# Mutating a nanobody against a Pseudomonas RelE/ParE family toxin

The target is a Pseudomonas toxin of the RelE/ParE family, part of a type II toxin-antitoxin system. Its site spans an N-terminal strand, neighboring helices and strands, and a stretch near the C-terminus.

Target sequence: MKKIEVVFTSTGELSAKKLRHNLVQRRGKPVANQLVNKLIQSIMDRLSEHPLSCPVSPQASQLGVLHYREYNTDGYRVLYEYFPEEHLVTVALVLSQQQSVEQMLTDYCLLWMPDQLSF

Starting nanobody (VHH) sequence: QVQLQESGGGLVQPGGSLRLSCAASGSIINIQDMGWYRQTPGNQRELVATITGIGAARYADSLKGRFTISRENAENTVYLQMNSLKPEDTAIYYCKYIDAEFGRGHYSYWGQGTQVTVSS

Structure prediction before any mutation:
Amino acid sequence: MKKIEVVFTSTGELSAKKLRHNLVQRRGKPVANQLVNKLIQSIMDRLSEHPLSCPVSPQASQLGVLHYREYNTDGYRVLYEYFPEEHLVTVALVLSQQQSVEQMLTDYCLLWMPDQLSF
Amino acid sequence: QVQLQESGGGLVQPGGSLRLSCAASGSIINIQDMGWYRQTPGNQRELVATITGIGAARYADSLKGRFTISRENAENTVYLQMNSLKPEDTAIYYCKYIDAEFGRGHYSYWGQGTQVTVSS
């Protein structure tokens, strides 16, 4: 039986690194690593088994981006896309509840989109 | 265009160990998710392990902690440490690199594979 593969895009990776950095500043390195590791494992567990269990992201939808679903867990927001024919979930953003989805989509997705960087 | 170079396969006795490596090169913008799959004749490739660009690893349930995936610091090289090898681990092991970007779909790149044979 084929398991759904969960991967991070470049923006998913960078946003998770930024989240970890901010947590280190507030909570110290051991606690921050524990929280981020737990969050990453929760993302992979939930989305590999139940990729359709999370609603379409309201905040991304307001920006005209209609294909992201939003997994909310423990005060974090995870924007992801599911490709059922390929058994694949891609995680595009990992955010705290204090981070703006609009700002993060602006900062990461428009500035780091592959079409703009792959000349 | 991403190119993958696997190495480290070979013949080993049951209970032995091997370390596979996979180096990704080419048009790489960032450290991306990589993984190992294996295939026996007549079967589909099956997941062995994956590792995200941020270092989180995930394993097939059937491996019972015998294999460890890791990646070198800030590199697009991943390793699969395979311990306590059994004859049923005999397969071609493939490295996979996934280039998944926001709003554009994704591309999977596969290596040529490296043979692992476990026999007494």
């Amino acid at each position: 039986m084929k398991k759904i593969e969960v991967v991070f895009t470049s923006t998913g990776e960078l946003s998770a690194k930024k989240l970890r950095h901010n947590l280190v500043q507030r909570r110290g390195k051991p606690v921050a690593n524990q929280l981020v590791n737990k969050l990453i494992q929760s993302i992979m567990d939930r989305l590999s088994e139940h990729p359709l269990s999370c609603p379409v992201s309201p905040q991304a939808s307001q920006l005209g981006v209609l294909h992201y679903r939003e997994y909310n867990t423990d005060g974090y927001r995870v924007l992801y896309e599911y490709f059922p024919e390929e058994h694949l979930v891609t995680v595009a953003l990992v955010l705290s509840q204090q981070q703006s989805v609009e700002q993060m989509l602006t900062d990461y997705c428009l500035l780091w989109m592959p079409d703009q960087l792959s000349f | 265009q991403v190119q993958l170079q696997e190495s480290g396969g070979g013949l080993v006795q049951p209970g032995g160990s091997l370390r596979l490596s996979c180096a990704a090169s080419g048009s790489i913008i960032n450290i991306q998710d990589m993984g190992w799959y294996r295939q026996t004749p007549g079967n589909q490739r099956e997941l062995v392990a994956t590792i995200t660009g941020i270092g989180a690893a995930r394993y097939a349930d059937s491996l019972k902690g015998r294999f460890t995936i890791s990646r070198e610091n800030a590199e697009n090289t991943v390793y699969l440490q395979m311990n306590s090898l059994k004859p049923e681990d005999t397969a071609i092991y493939y490295c996979k690199y996934i280039d998944a970007e926001f709003g554009r779909g994704h591309y999977s790149y596969w290596g040529q594979g490296t043979q692992v044979t476990v026999s007494s």

Residues are numbered sequentially along each chain, without an antibody numbering scheme. All structures and binding effects described here are computed by a model, and none is measured in a laboratory. Mutations are always in the binder, and each variant is compared with its parent, the best design up to that point.

## 1. R58K and A100G

Binder Arg58 in CDR2 forms a salt bridge with target Asp45, hydrogen bonds to Ser48 and rests against Met44, near the like-charged Lys3. Binder Ala100 in CDR3 grazes target Val7, Thr9, Ser10 and Thr90.

The pair is computed to be unfavorable, and the starting design remains the parent. No reliable pose emerges. Lysine may fail to reproduce arginine's hydrogen bonding, or glycine may loosen the loop.

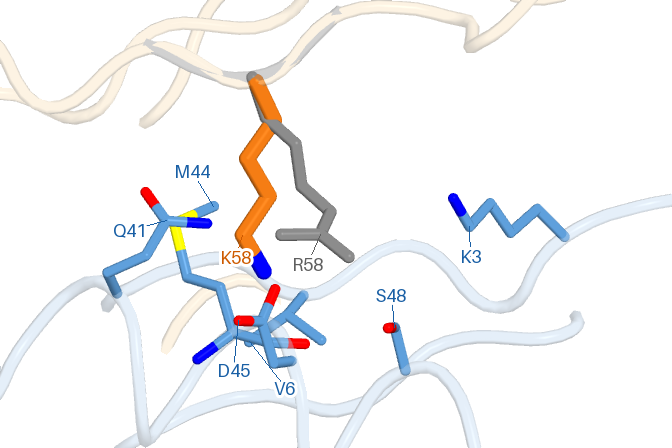
R58K laid onto the parent's pose near target Met44, Asp45 and Ser48, with the old side chain gray, the new one orange and target residues blue. Dashes in these pictures mark polar contacts in a single prediction; the text goes by what most predictions agree on, which may be fewer bonds.

## 2. I29L, A57P and F102Y

Binder Ile29 in CDR1 and Ala57 in CDR2 make no consistent target contact. Phe102 in CDR3 lies against target Tyr68, Leu105, Cys109 and Met113.

Predicted affinity is lower, and the mutations are dropped. The model cannot place the binder with confidence, so contacts offer no explanation, although proline could distort CDR2.

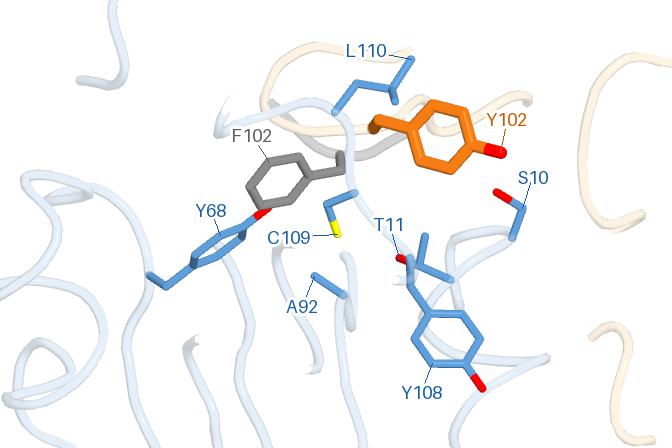
F102Y with target Tyr68, Ala92 and Cys109.

## 3. Q32S

Binder Gln32 in CDR1 makes only glancing contact with target Phe8, Thr9, Ser10 and Glu13.

This mutation is computed to be favorable and is carried forward. Ser32 still brushes target Phe8 and Glu13, while binder Asp33 loses its hydrogen bond to the Phe8 backbone and Ile98 leaves Glu5. These contacts do not explain the gain, though a shorter side chain may fit more easily here.

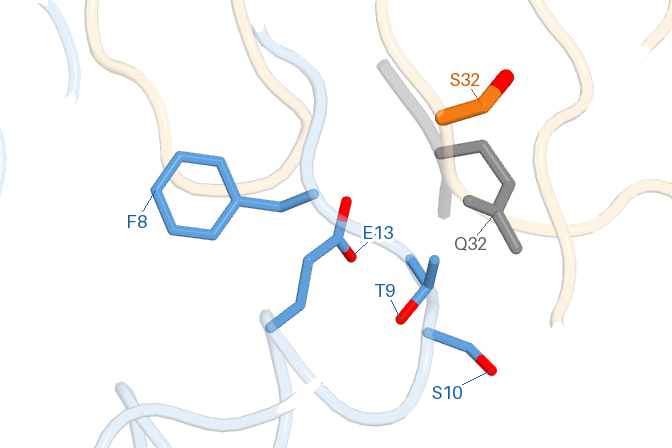
Q32S beside target Phe8, Thr9, Ser10 and Glu13.

## 4. D33N and R58N

Binder Asp33 in CDR1 sits against target Val7. Binder Arg58 contacts target Met44 and hydrogen bonds to Ser48, still close to Lys3.

With both mutations, predicted affinity is higher, and this variant becomes the parent. Asn33 keeps the Val7 contact and restores the hydrogen bond to the target Phe8 backbone. Asn58 only skims target Lys3 and Met44, and binder Phe102 draws back from target Trp112. The backbone bond and the removal of a positive charge beside Lys3 are both plausible contributors.

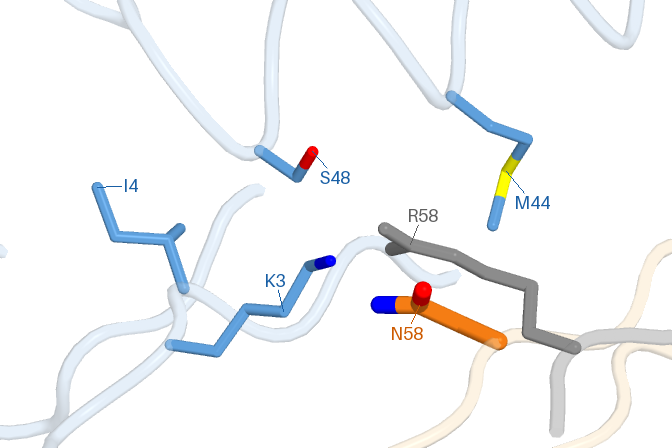
R58N near target Lys3, Met44 and Ser48.

## 5. F102I, G103R and R104K

These CDR3 residues touch the target lightly: Phe102 at Trp112, Gly103 at Tyr68, Glu81 and Phe83, and Arg104 at Glu81 and Phe83.

Predicted affinity is essentially unchanged, so the parent stays. Ile102 finds no stable partner, Arg103 leans on target Trp112, and Lys104 grazes Phe83. Binder Ser32 gains a hydrogen bond to target Glu13, and binder Glu101 contacts Thr9 and bonds to the Ser10 backbone. Added contacts evidently need not bring a net gain.

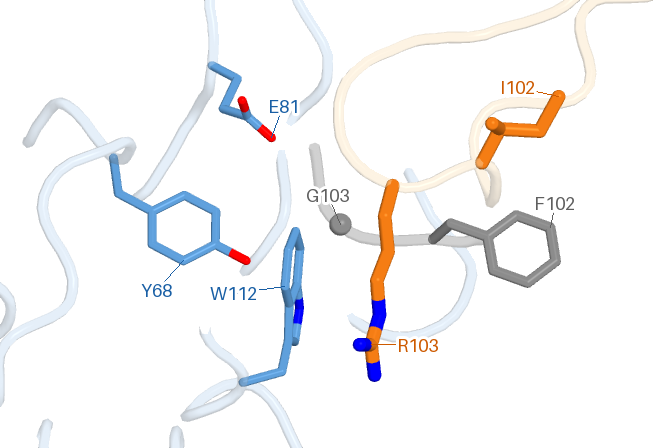
F102I and G103R with target Tyr68, Glu81 and Trp112.

## 6. I31Q and R104K

Binder Ile31 in CDR1 rests against target Glu13, and binder Arg104 brushes target Glu81 and Phe83.

The combination is computed to be neutral and is not kept. Gln31 has only slight contact with target Ser10 and Glu13, and Lys104 with Trp112. Both positions probably lie at the tolerant rim of the interface.

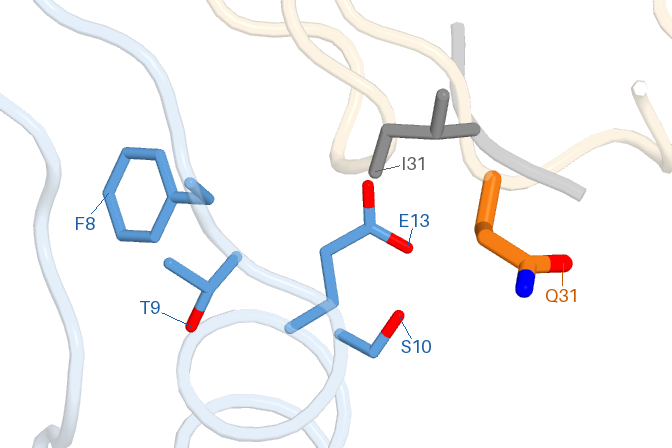
I31Q near target Ser10 and Glu13.

## 7. G103R

Binder Gly103, which skims target Tyr68, Glu81 and Phe83, is now mutated alone.

There is no appreciable change in predicted affinity, and the parent is retained. Arg103 just reaches target Asp115 and Phe119. Its partners differ from those in variant 5, suggesting that the loop tip has no settled position.

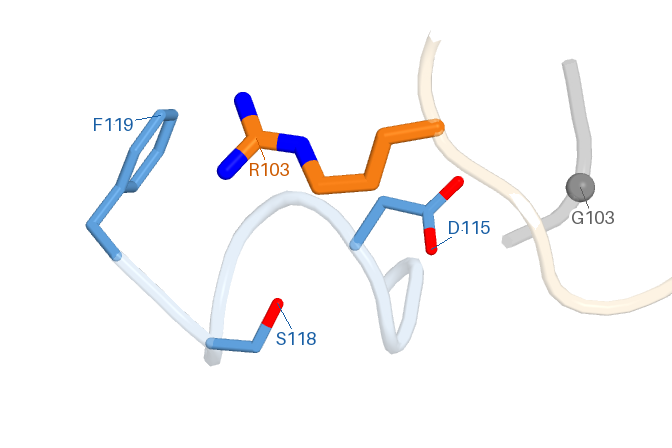
G103R near target Asp115 and Phe119, with the old binder laid onto the new pose.

## 8. F102R

Binder Phe102 has only a marginal contact with target Trp112.

Predicted affinity stays about level, and the mutation is set aside. Arg102 engages nothing consistently, while the bond from binder Ser32 to target Glu13 reappears. The aromatic ring seems to contribute little in this parent.

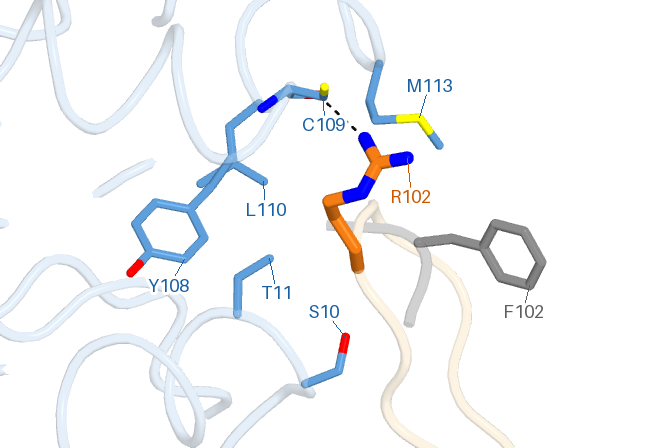
F102R with target Tyr108, Cys109 and Met113.

## 9. A56G, F102I and G103R

Binder Ala56 in CDR2 lies against target Ile40. Binder Phe102 grazes target Trp112, and Gly103 is loosely near Tyr68, Glu81 and Phe83.

Together the mutations are computed to be favorable, and all pass into the new parent. Gly56 lightly touches target Ile40 and Met44, Ile102 meets Ala92, and Arg103 meets His67. Binder Ser32 again bonds to target Glu13.

Glycine may let CDR2 settle closer to the target helix. Variant 5 had the same mutations at 102 and 103 without benefit, but it also carried R104K, so the effect of A56G is not isolated.

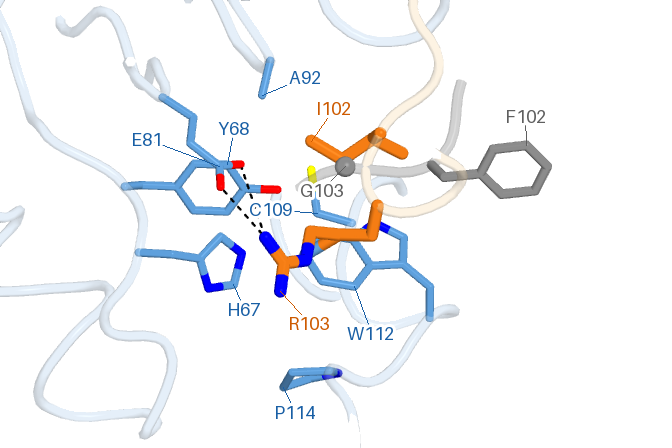
F102I and G103R among target His67, Tyr68, Ala92 and Trp112.

## 10. N33I and A100Y

Binder Asn33 contacts target Val7 and hydrogen bonds to the Phe8 backbone. Binder Ala100 sits against target Thr9.

Predicted affinity is much lower, and the pair is discarded. No dependable pose is found. Isoleucine cannot form a side-chain hydrogen bond, and tyrosine may be too large for alanine's place, so either could be responsible.

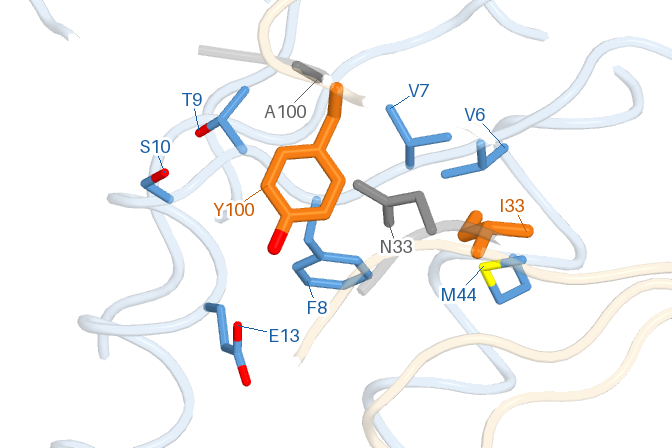
A100Y and N33I along target Val7, Phe8 and Thr9.

## 11. I54F

Binder Ile54 in CDR2 nestles among target Phe8, Glu13, Lys17 and Ile40.

The mutation is computed to be unfavorable, so isoleucine stays. Phe54 keeps the other contacts but trades target Phe8 for Ala16. The flat ring probably fits less well than a branched aliphatic chain against the hydrophobic patch formed by Phe8 and Ile40.

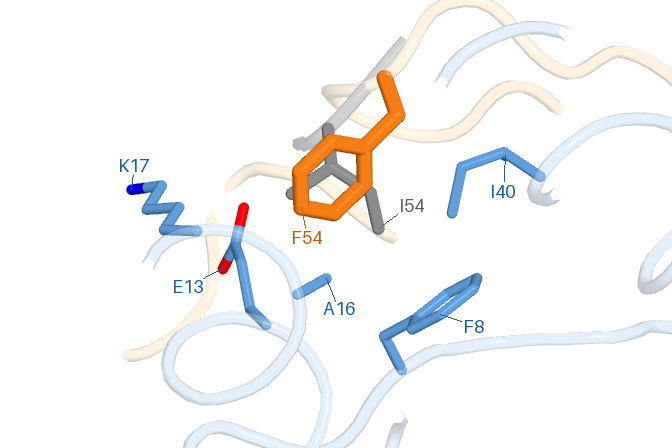
I54F among target Phe8, Glu13, Ala16, Lys17 and Ile40.

## 12. G56H, N58I and I98N

Binder Gly56 brushes target Ile40 and Met44. In this parent, binder Asn58 lies against target Met44 and hydrogen bonds to its backbone and to Ser48. Ile98 in CDR3 covers target Glu5 and Val7.

This set is computed to be strongly unfavorable and is dropped. His56 contacts target Ile40, Ile58 touches Met44 without hydrogen bonding, and Asn98 bonds to Glu5 but leaves Val7.

The binder shifts, gaining hydrogen bonds from its Gly53 backbone to target Glu13 and from Glu101 to the Ser10 backbone. Binder Thr50 leaves target Glu5, Ile54 leaves Phe8, and Asp61 loses its salt bridge with Lys3. Bulk at 56 and lost polar anchoring at 58 may displace CDR2.

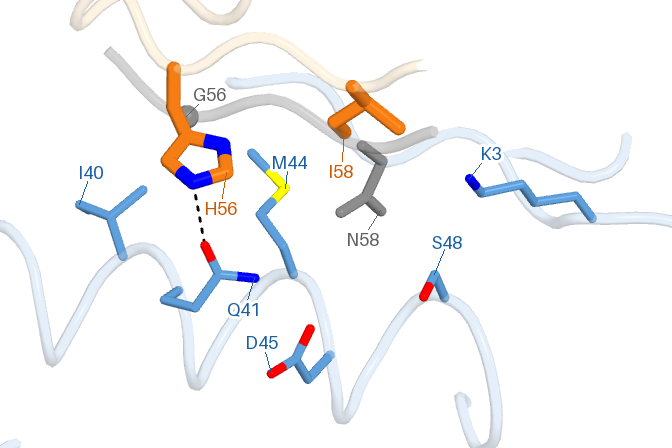
N58I and G56H near target Ile40, Met44 and Ser48.

## 13. G56S and N58K

Binder Gly56 again starts in light contact with target Ile40 and Met44, and Asn58 bonded to the Met44 backbone and Ser48.

Predicted affinity is far lower, leaving the parent in place. Ser56 presses against target Ile40, while Lys58 merely grazes Met44 and Ser48. Binder Thr50 loses target Glu5 and Thr52 loses Met44, although binder Asp61 also moves away from the like-charged Glu49. As in variant 12, a side chain at 56 accompanies lost hydrogen bonds at 58, and their effects cannot be separated.

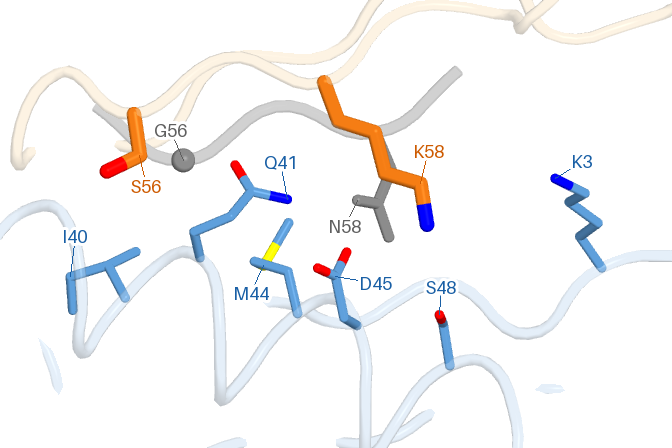
N58K and G56S near target Lys3, Ile40, Met44 and Ser48.

## 14. I54R

Binder Ile54, in contact with target Phe8, Glu13, Lys17 and Ile40, is again the only residue mutated.

Arginine is computed to be highly unfavorable and is not adopted. Like phenylalanine, it loses target Phe8 and retains the other contacts. It also brings a positive charge near target Arg20, which may account for the larger penalty.

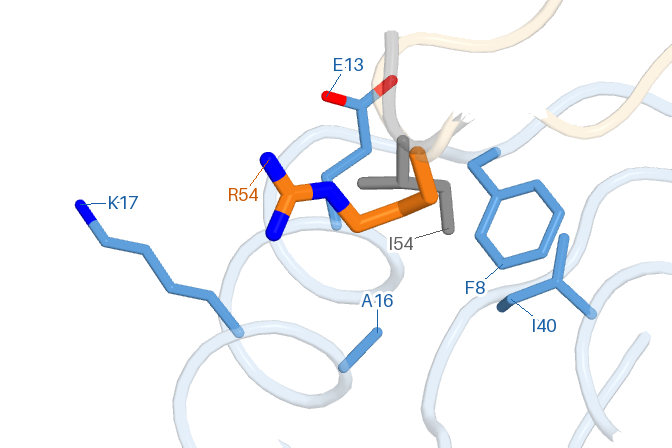
I54R with target Phe8, Glu13, Lys17 and Ile40.

## 15. S32D and I98T

Binder Ser32 hydrogen bonds to target Glu13, and binder Ile98 lies across target Glu5 and Val7.

Predicted affinity is higher, and both mutations are carried forward. Thr98 hydrogen bonds to target Glu5 while staying against Val7, and binder Leu47 replaces Thr50 in contact with Glu5. Threonine's hydroxyl and methyl groups appear to suit these charged and nonpolar neighbors.

Asp32 gives up the hydrogen bond and places a like charge beside target Glu13. Its contacts do not explain the gain, and neither mutation is tested alone.

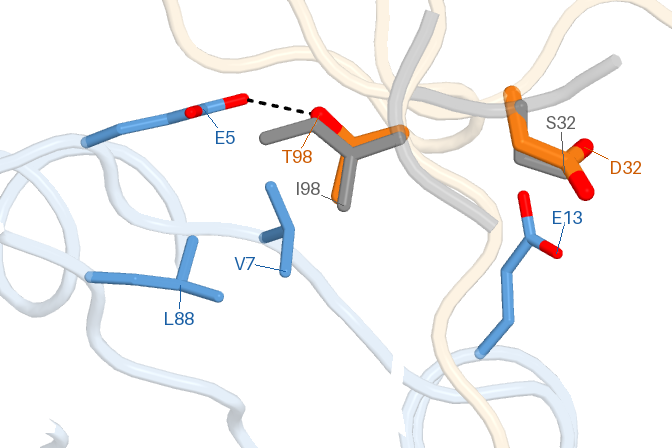
I98T and S32D with target Glu5, Val7 and Glu13.

## 16. G53F, N58P and R103S

Binder Gly53 in CDR2 skims target Glu13, and Asn58 bonds to the target Met44 backbone and Ser48. Binder Arg103 now rests on target Trp112 and bonds to the Leu111 backbone.

The variant is computed to be very unfavorable, and the parent stands. Pro58 and Ser103 have no lasting contacts. Phe53 takes over the patch of target Phe8, Glu13, Ala16, Lys17 and Ile40, while binder Ile54 leaves Phe8, Glu13 and Lys17 for Asn37.

In the shifted pose, binder Asn30 bonds to target Glu13 and Glu101 to the Ser10 backbone. These bonds apparently cannot offset the displacement of Ile54 and the lost anchors at 58 and 103.

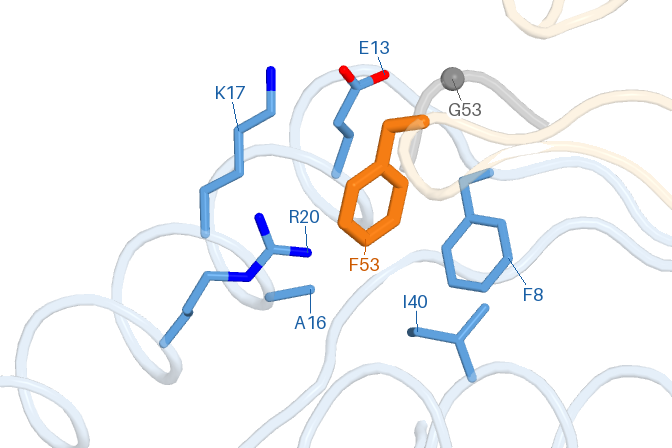
G53F among target Phe8, Glu13, Ala16, Lys17 and Ile40.

## 17. D32Y, G53Y and T98N

Binder Asp32 and Gly53 both lie near target Glu13. Binder Thr98 bonds to target Glu5 and contacts Val7.

Predicted affinity is markedly lower, and none of the mutations is kept. Asn98 preserves both of threonine's interactions, Tyr32 brushes target Glu13, and Tyr53 lies against Glu13 and Lys17. The contacts show no clear cause, although large rings may crowd this helix, consistent with variant 16.

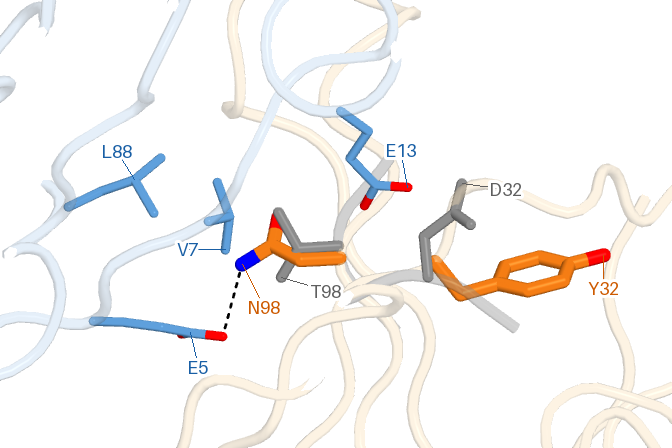
T98N and D32Y with target Glu5, Val7 and Glu13.

## 18. N33L and I102V

Binder Asn33 contacts target Val7 and bonds to the Phe8 backbone. Binder Ile102 now fits among target Thr9, Tyr68, Ala92 and Trp112.

The pair is computed to be strongly unfavorable and is dropped. Leu33 lies along target Glu5, Val6 and Val7 without the backbone bond. Val102 keeps target Thr9 and gains Leu110 but loses the other partners. Binder Ala100 gains target Val7, while Leu47 leaves Glu5, Ile54 leaves Lys17 and Thr98 leaves Val7.

As in variant 10, a nonpolar residue at 33 may leave the target's strand edge unsatisfied. The shorter valine could also fill its space less well.

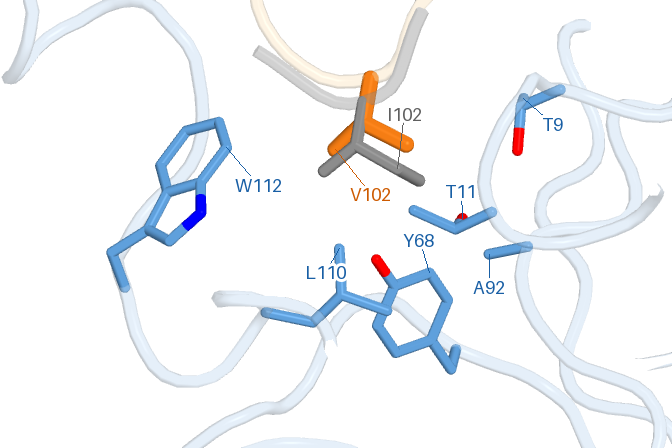
I102V among target Thr9, Tyr68, Ala92, Leu110 and Trp112.

## The best design and what the target favors

Variant 15 is the best design overall, with a confidently modelled interface and much higher predicted affinity than the start. Its net mutations are Q32D, D33N, A56G, R58N, I98T, F102I and G103R.

Final sequence: QVQLQESGGGLVQPGGSLRLSCAASGSIINIDNMGWYRQTPGNQRELVATITGIGGANYADSLKGRFTISRENAENTVYLQMNSLKPEDTAIYYCKYTDAEIRRGHYSYWGQGTQVTVSS

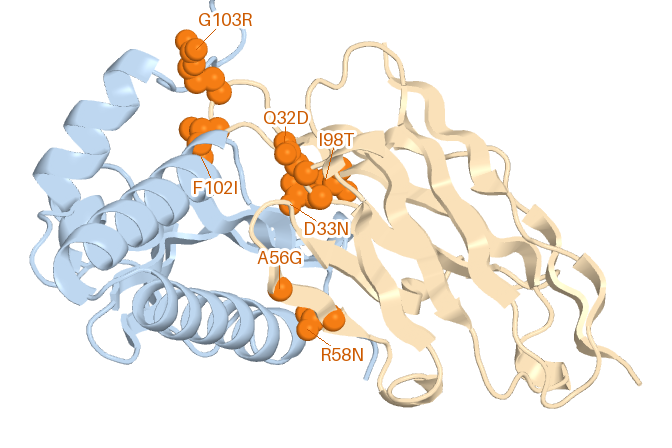
The whole final complex, with the target pale blue, the binder pale orange and the side chains that differ from the start as orange spheres.

Along the target's N-terminal strand, the predictions favor polar side chains with matching partners. Binder Asn33 bonds to the Phe8 backbone, and Thr98 bridges Glu5 and Val7. Binder Tyr37 and Lys96 also engage target Glu5, and Asp61 pairs with Lys3, though these three are never mutated.

In CDR2, the predictions favor a branched hydrophobic residue at 54 against target Phe8 and Ile40, the preference best supported by single mutations. They also favor glycine at 53 and 56 and a short, neutral hydrogen-bonding residue at 58 for target Met44 and Ser48. In CDR3, Ile102 and Arg103 meet the target around Trp112, but their shifting contacts make them less certain requirements.

The predictions argue against phenylalanine or arginine at 54. On the evidence of combined mutations, they also disfavor nonpolar residues at 33, aromatic rings at 32, 53 or 100, serine or histidine at 56, and lysine, isoleucine or proline at 58.